How does a small protein grip a greasy surface rimmed with charges? It has to cover leucines, isoleucines and methionines closely while leaving nearby polar groups either water or a partner. That was the problem posed by this largely helical site on a resolvase/invertase-type recombinase catalytic domain-containing protein from Clostridium.

The target sequence: MNIGYIRVSIVEQNESKQVEVLKKYNMDKVFTEKISAKNADRPELKAMIKFAREGDTIYVYSLDRLAKSTKDLLNIVKELQLKGIHLVSYKENMDTSTDIGKLMITMIDAIAEFERINLLERQKEGMAK

The starting design, a three-helix minibinder of 89 residues: SQAEKERVVRVIRAAMKQVLQDPEGAIEGVETLIGGVDALISMLQESIEEEKDESELAKEIKELKKELKEDLKDIKEELKELLEELKAQ

Co-folded model of the target and the binder:
């Protein structure tokens, strides 16, 4: 099953480009999220992951519509992999079922680890004071 | 730390080398890497803007993030030049 995920912020009103691009994938179902800049909760993302099954493919316009951080993106991608769900992002030309998509995941993981280590270093400094 | 910044760059450059080992898929592979690096730049910029701690360590970490962002921009430009060379063949 081909599943689309569209996210817009309150500041960004134009979801039409995402819809137009994703029409090319012949989507069977679309989940649309409109969230404020203050609200990190994503009920439509959660509903979509619960709806999707092994062998389904999720399509997004770009990775920054799916996730706000490298850690968030990595967590979402790992959850999809555990369920056998594929991810395709148009802007990055990424498909997690491909060797190139796996290289992208490795790059995301490297930055997420960089950020995690920096956070731990800051926490240790605060404790040592 | 500086070592962790350099490790990120090494991982990304290793991915570039792996993409070039497949000449048939190289154009698509480089296009994919450009998009991925651009997404990482955007996410790193947001991480920099969220940094509000004024300690000396926090300032160092923020500067490391800025340096990594510039390294990624340089890599993105290298990938764009490589893409144009591949398309000219």

All structures and binding outcomes here were computational predictions, and none was measured experimentally. Each mutant was made from the best design so far, and its mutations were kept only if it ranked better.

## Mutant 1: V8F, T32S, D53R

The binder's V8 lay against target A110, I111 and F114. Its T32 hydrogen-bonded to target N93 and touched I100 and M104, while its D53 grazed target R122. The mutant ranked far worse. It could not be placed confidently on the target, so there were no contacts to explain why.

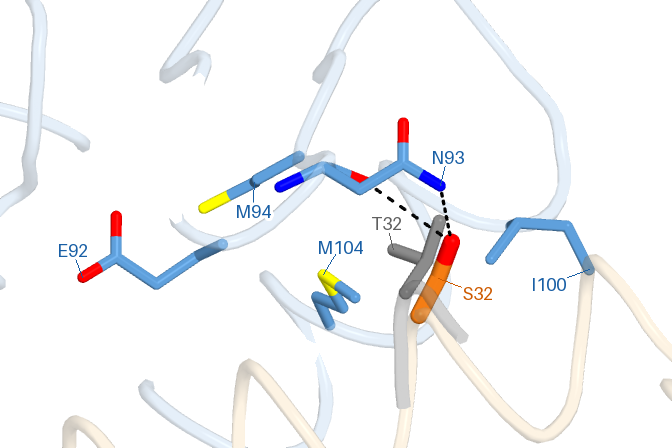
T32S near target N93, I100 and M104, with the old side chain gray, the new one orange and target residues blue. Here and below, any dashes link polar atoms that lie close in one sampled model; a bond that most other predictions lack is treated as absent in the text.

## Mutant 2: Q18V, L33I, E46S

Binder Q18 and L33 rested on target L103 and M107 respectively, and E46 hardly reached target K68. These mutations were predicted to weaken binding greatly. V18 and I33 kept the same partners, but S46 had none, and binder S47 lost its hydrogen bond to target E115. Perhaps the two beta-branched side chains suited their helices poorly.

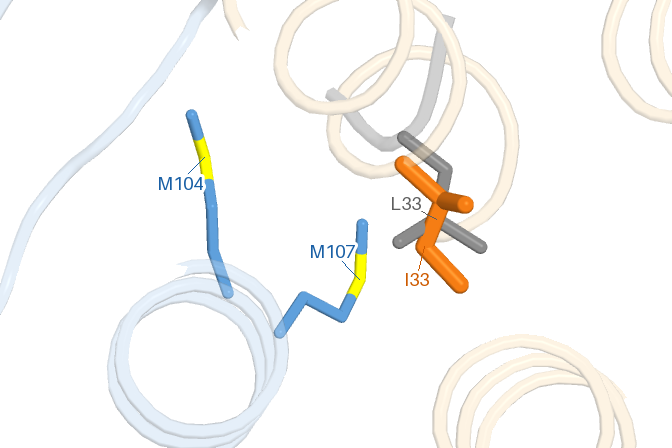
L33I beside target M104 and M107.

## Mutant 3: V8T, A39L, E46Q

Binder V8 faced the nonpolar patch around target A110. On helix 2, A39 just reached target L63 and E92, and E46 brushed target K68. This was a better predicted binder and became the best design so far. L39 settled on target L63 and Q46 on K68, while T8 retained target A110. Leucine plausibly filled space that alanine had left open, though no mutation was tested alone.

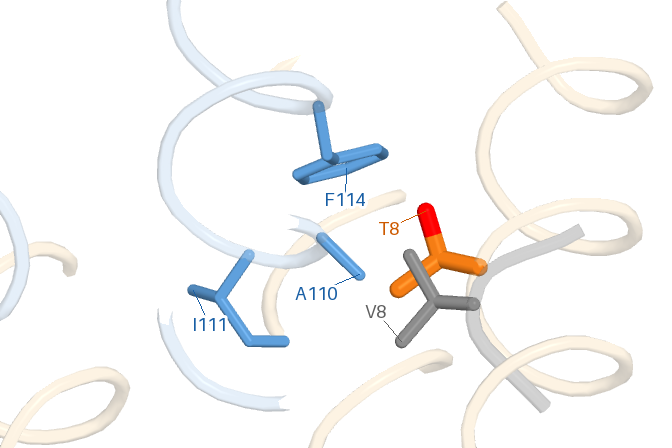
V8T facing target A110, I111 and F114.

## Mutant 4: V11Q, G36Y, D53W

Binder V11 touched target A110, G36 skimmed target M104 and M107, and D53 now formed a salt bridge with target R122. The mutant was predicted to bind far worse. Y36 reached target M94, I100, M104 and M107, but Q11 made little contact, the salt bridge vanished, and binder T32 lost its hydrogen bonds to target N93. The tyrosine may have wedged apart a close fit.

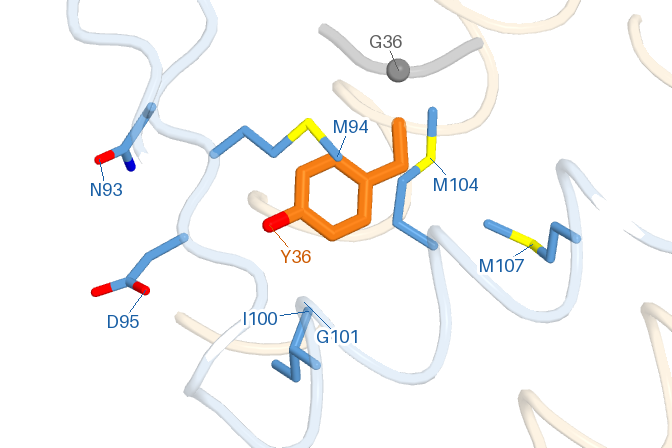
G36Y among target M94, I100, M104 and M107.

## Mutant 5: M43F

On binder helix 2, M43 lay across target K68, S69, T70 and L73, where a loop meets a helix. The mutation was predicted to strengthen binding and was kept. F43 had the same partners, and binder Q46 gained a hydrogen bond to the target's K68 backbone. A broad, rigid ring probably fitted this surface better than flexible methionine.

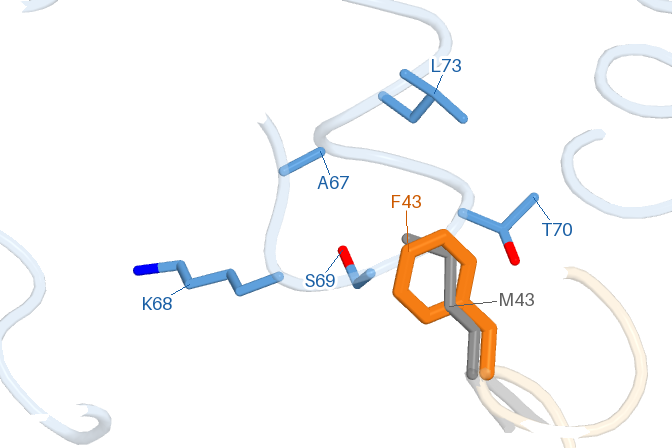
M43F against target K68, S69, T70 and L73.

## Mutant 6: L40A, F43I, L57E

Binder L40 covered target M107, I108 and I111, F43 lay by the target's K68 loop, and L57 met target E121, R122 and E125. The result was a far poorer predicted binder. A40 retained only target I111, I43 only T70, and E57 approached the like-charged target E125. Lost hydrophobic packing was a likely cause, with repulsion another possibility.

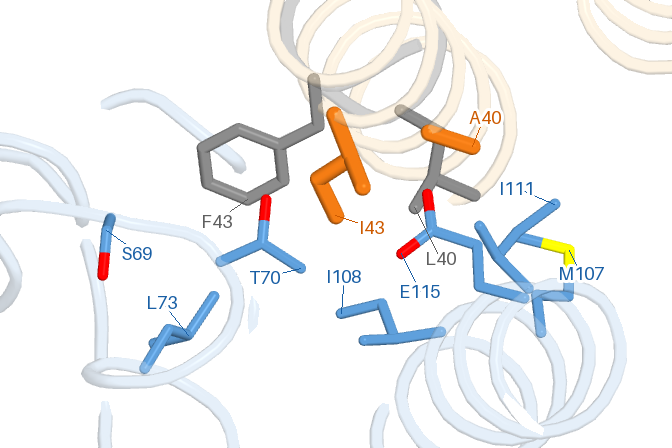
F43I and L40A near target T70, L73, M107, I108 and I111.

## Mutant 7: E28F, L57V, L64M

Binder E28 and L64 made glancing contact with target N93 and F114 respectively, while L57 lay along target E121, R122 and E125. The ranking hardly moved. F28 reached target N93 and I100, V57 lost target E121, and M64 stayed peripheral. Small gains and losses may have canceled.

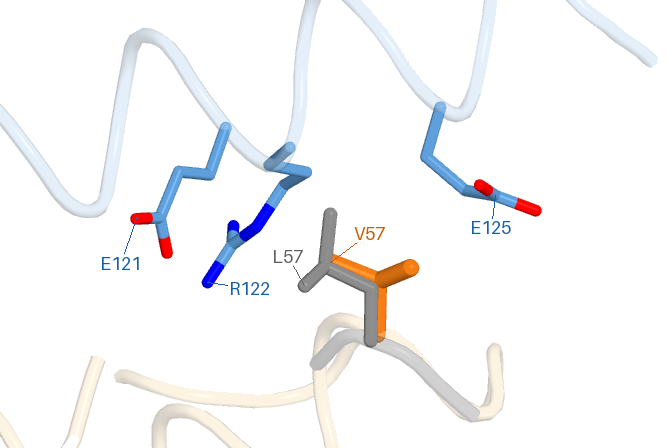
L57V beside target E121, R122 and E125.

## Mutant 8: L57D

Here the binder's leucine beside target E121, R122 and E125 was changed alone. Predicted binding stayed about the same. D57 still touched target R122, despite the nearby negative charge of E125. That tolerance suggested that mutant 6 had suffered mainly at positions 40 and 43.

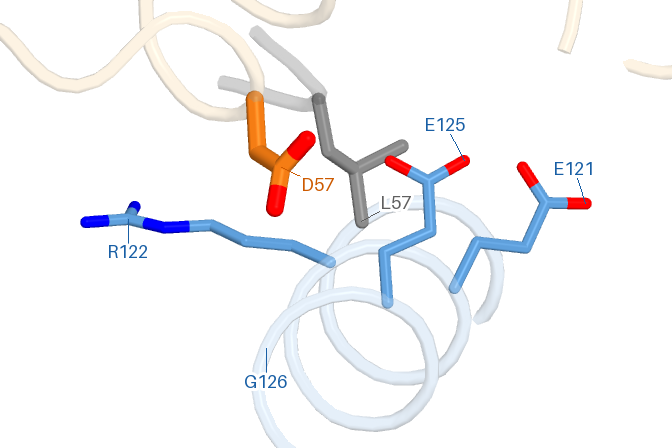
L57D near target E121, R122 and E125.

## Mutant 9: A15N, Q18D, L39F

Binder A15 sat on target M107, Q18 on L103, and L39 on L63 and D64. This combination ranked far worse. F39 spread over target L63, L73, E92 and I108, but N15 shifted to target L103, D18 had no stable partner, and binder Q46 lost its hydrogen bond. Added polarity may have been costly against a greasy surface, or the ring may have displaced helix 2.

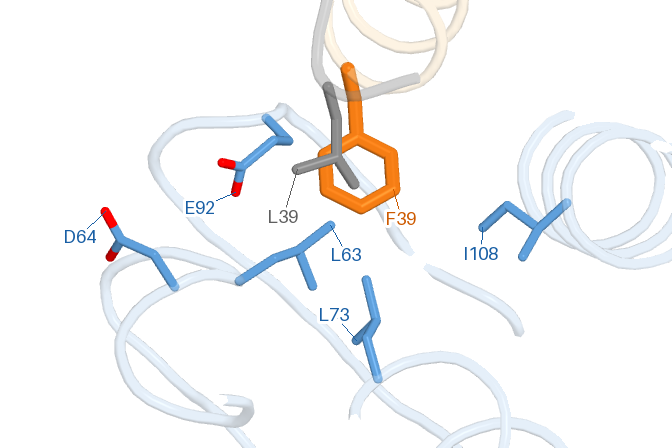
L39F among target L63, L73, E92 and I108.

## Mutant 10: L68I

From binder helix 3, L68 touched target I111 and F114. Its isomer was predicted to bind worse. I68 held only F114, binder K65 came away from that ring, and binder S47 lost its bond to target E115. Branching closer to the backbone apparently spoiled the fit, even with hydrophobicity preserved.

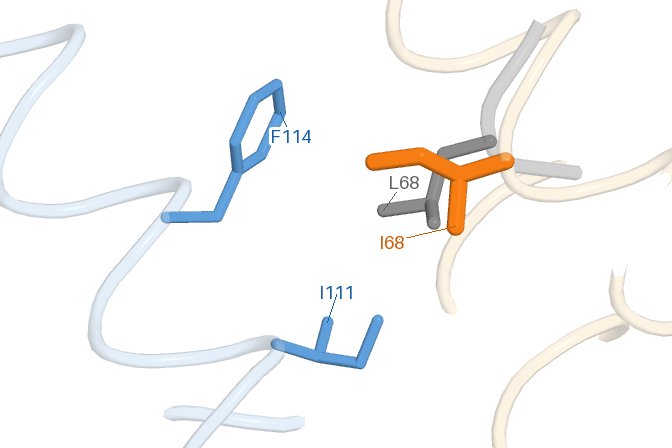
L68I facing target I111 and F114.

## Mutant 11: G35A, L57I, L64S

Binder G35 scarcely met target E92, L57 rested along target E121, R122 and E125, and L64 grazed target F114. The mutant ranked better, and all three mutations were carried forward. A35 now leaned on target E92, I57 kept the leucine's partners, and S64 remained marginal. Target N93 traded a hydrogen bond from binder T32 for one from E28. Alanine might have steadied helix 2, but the credit could not be assigned.

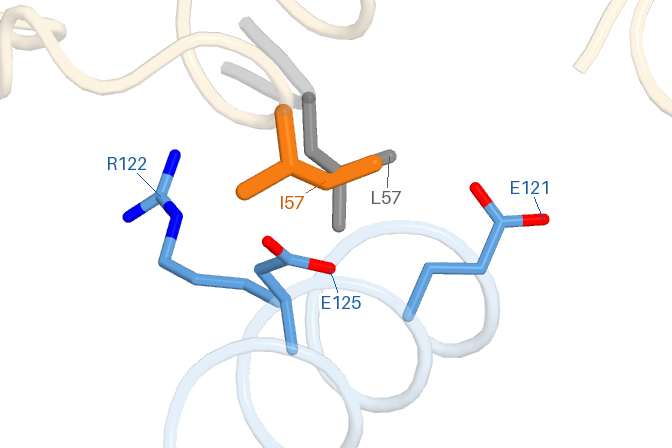
L57I alongside target E121, R122 and E125.

## Mutant 12: E51D

In a binder loop, E51 formed a salt bridge with target R122. Shortening it left predicted binding essentially unchanged. D51 preserved the bridge, presumably because the loop could adjust. Binder S47 lost its bond to target E115 here too, so that loss alone seemed unlikely to explain earlier setbacks.

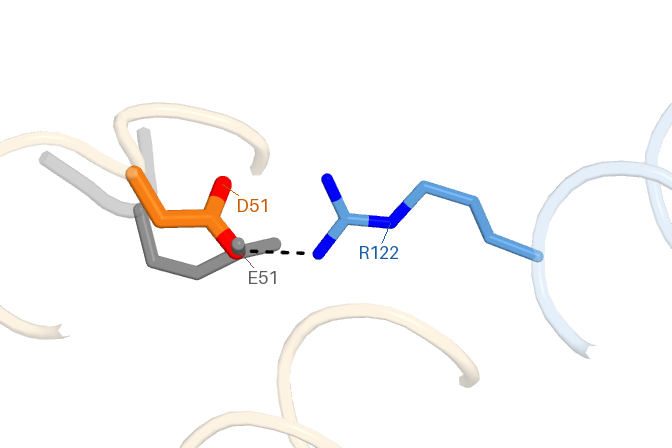
E51D beside target R122.

## Mutant 13: E4D

Early in binder helix 1, E4 rested against target I117. The mutant ranked about the same. D4 kept that contact and came near the negative charge of target E121, which water may have screened at this edge of the site.

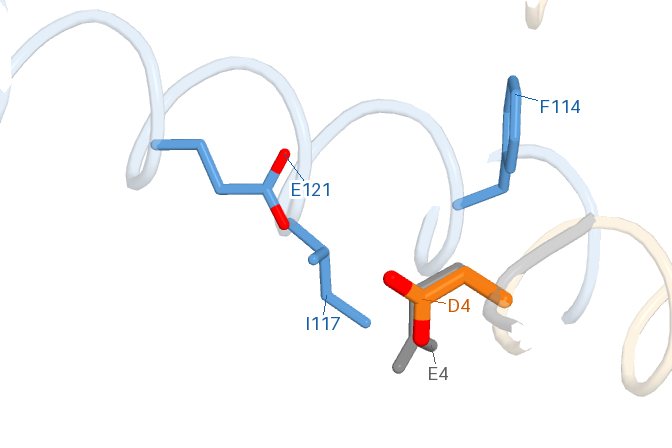
E4D near target F114, I117 and E121.

## Mutant 14: A35G

This reversal removed the binder methyl group touching target E92. It gave a comparable predicted binder, so alanine stayed. Glycine made only faint contact, and the hydrogen bond to target N93 passed back from binder E28 to T32. Alanine alone therefore seemed not to account for mutant 11's gain.

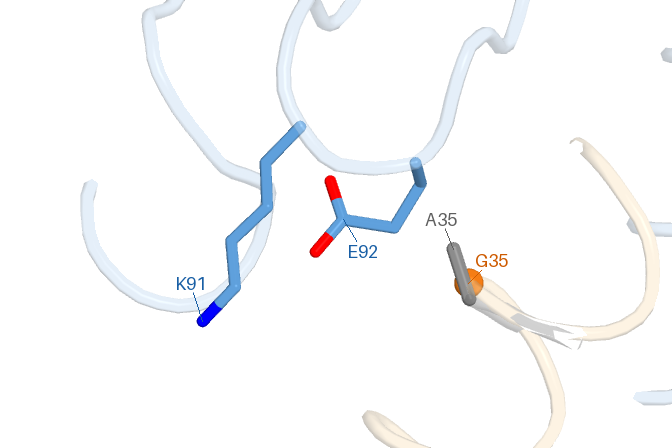
A35G beside target K91 and E92.

## Mutant 15: E28S, E51Y, L68F

Binder E28 hydrogen-bonded to target N93, E51 paired with target R122, and L68 met target I111 and F114. Together the mutations were predicted to weaken binding sharply. Both polar links disappeared. F68 kept its partners, but binder A15 and L33 left target M107. The lost salt bridge or crowding by the ring could have been responsible.

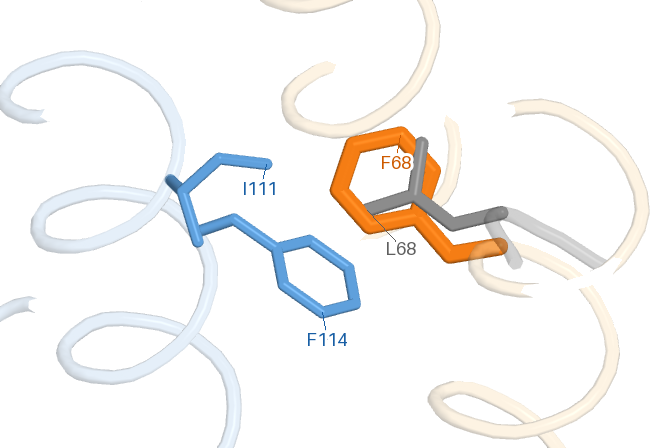
L68F against target I111 and F114.

## Mutant 16: A58I

On binder helix 3, A58 only brushed target R122. The larger residue made no appreciable difference to the ranking. I58 found no lasting target contact, suggesting that its added bulk lay outside the interface.

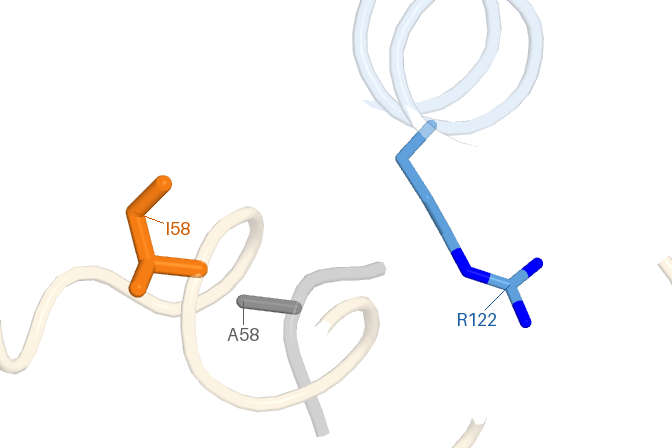
A58I near target R122.

## Mutant 17: T8I, D53E, L68F

Binder T8 touched target A110 and I111, D53 skimmed target R122, and L68 lay on target I111 and F114. This mutant was a much poorer predicted binder. I8 and F68 kept those partners and E53 had none, while binder V11 and A15 lost target A110 and M107 respectively. Extra bulk may have shifted helix 1. Every enlargement at 8 or 68 had fared badly, though always alongside other mutations.

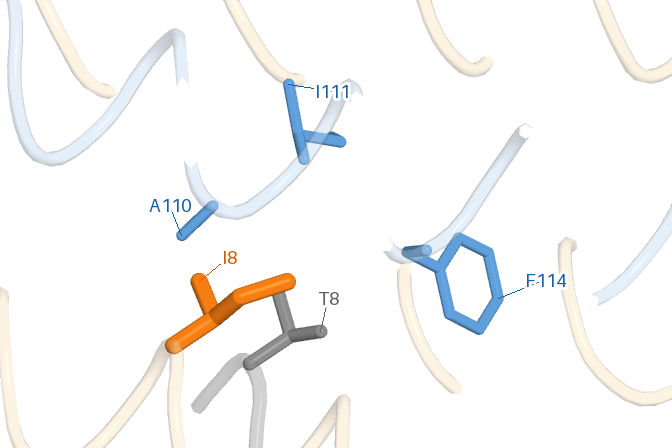
T8I facing target A110, I111 and F114.

## Mutant 18: L40A, F43Q, K65Q

Binder L40 covered target M107, I108 and I111, F43 spanned target A67 through T70 and L73, and K65 touched target F114 near the like-charged R122. The mutant was predicted to bind far worse. A40 held only target I111, Q43 hydrogen-bonded to target T70, and Q65 retained target F114. A new hydrogen bond and less repulsion apparently could not repay the lost packing.

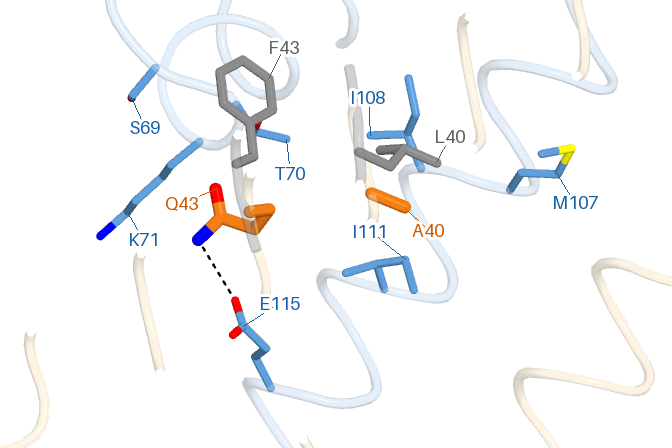
F43Q and L40A near target T70, M107, I108 and I111.

## Mutant 19: T32S, I57V, S64R

Binder T32 bonded to the target's N93 backbone and touched I100 and M104. I57 met target E121, R122 and E125, and S64 grazed target F114. The mutant ranked about level with the best design so far. S32 kept the bond but lost the packing, and V57 lost target R122. R64 touched target F114, hydrogen-bonded to N118 and formed a salt bridge with E121, perhaps offsetting those losses.

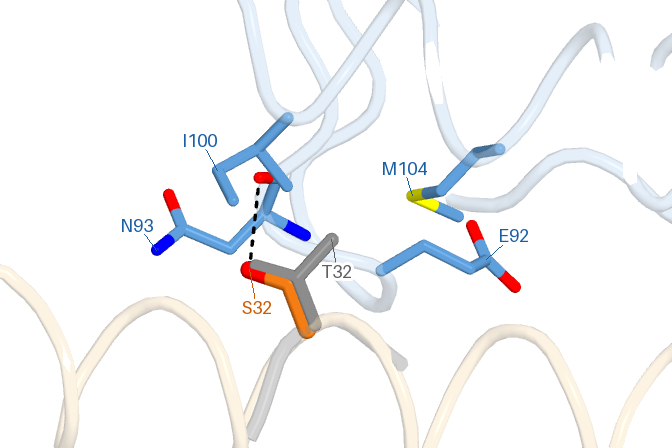
T32S beside target N93, I100 and M104.

## The final design and its lessons

The overall best was mutant 11, carrying V8T, G35A, A39L, M43F, E46Q, L57I and L64S. It ranked far better than the start and had a confidently predicted interface.

Its sequence: SQAEKERTVRVIRAAMKQVLQDPEGAIEGVETLIAGVDLLISFLQQSIEEEKDESEIAKEIKESKKELKEDLKDIKEELKELLEELKAQ

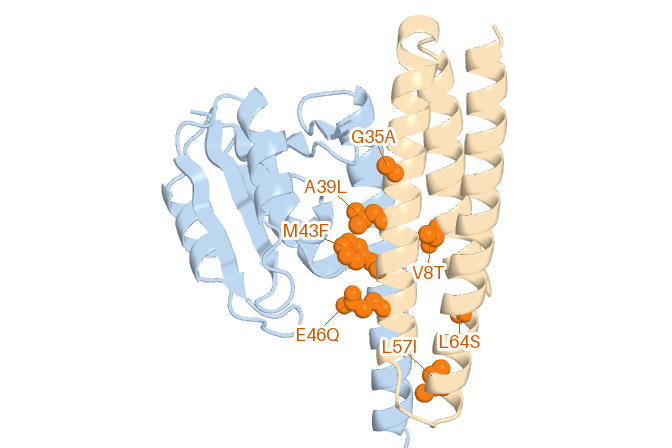
The final complex, with the target pale blue, the binder pale orange and side chains that differ from the start as orange spheres.

What did this target want? The predictions favored a closely fitted hydrophobic center: binder L40 on target M107, I108 and I111, L39 on target L63, and an aromatic F43 across the target's K68 loop and L73. At binder position 68, they preferred leucine against target I111 and F114. Single mutations supported the choices at 43 and 68, while those at 39 and 40 rested on combinations.

Around that center, the favored designs kept compact side chains at binder positions 8, 11 and 15, glycine at 36, a hydroxyl at 32 for target N93, and an acid at 51 for target R122. Binder positions 4, 35, 57, 58 and 64 tolerated change. The predictions argued against shrinking 40 or 43, against isoleucine at 68 and, less certainly, against adding bulk at 8, 36 or 68. New contacts brought no predicted benefit when the surrounding fit gave way.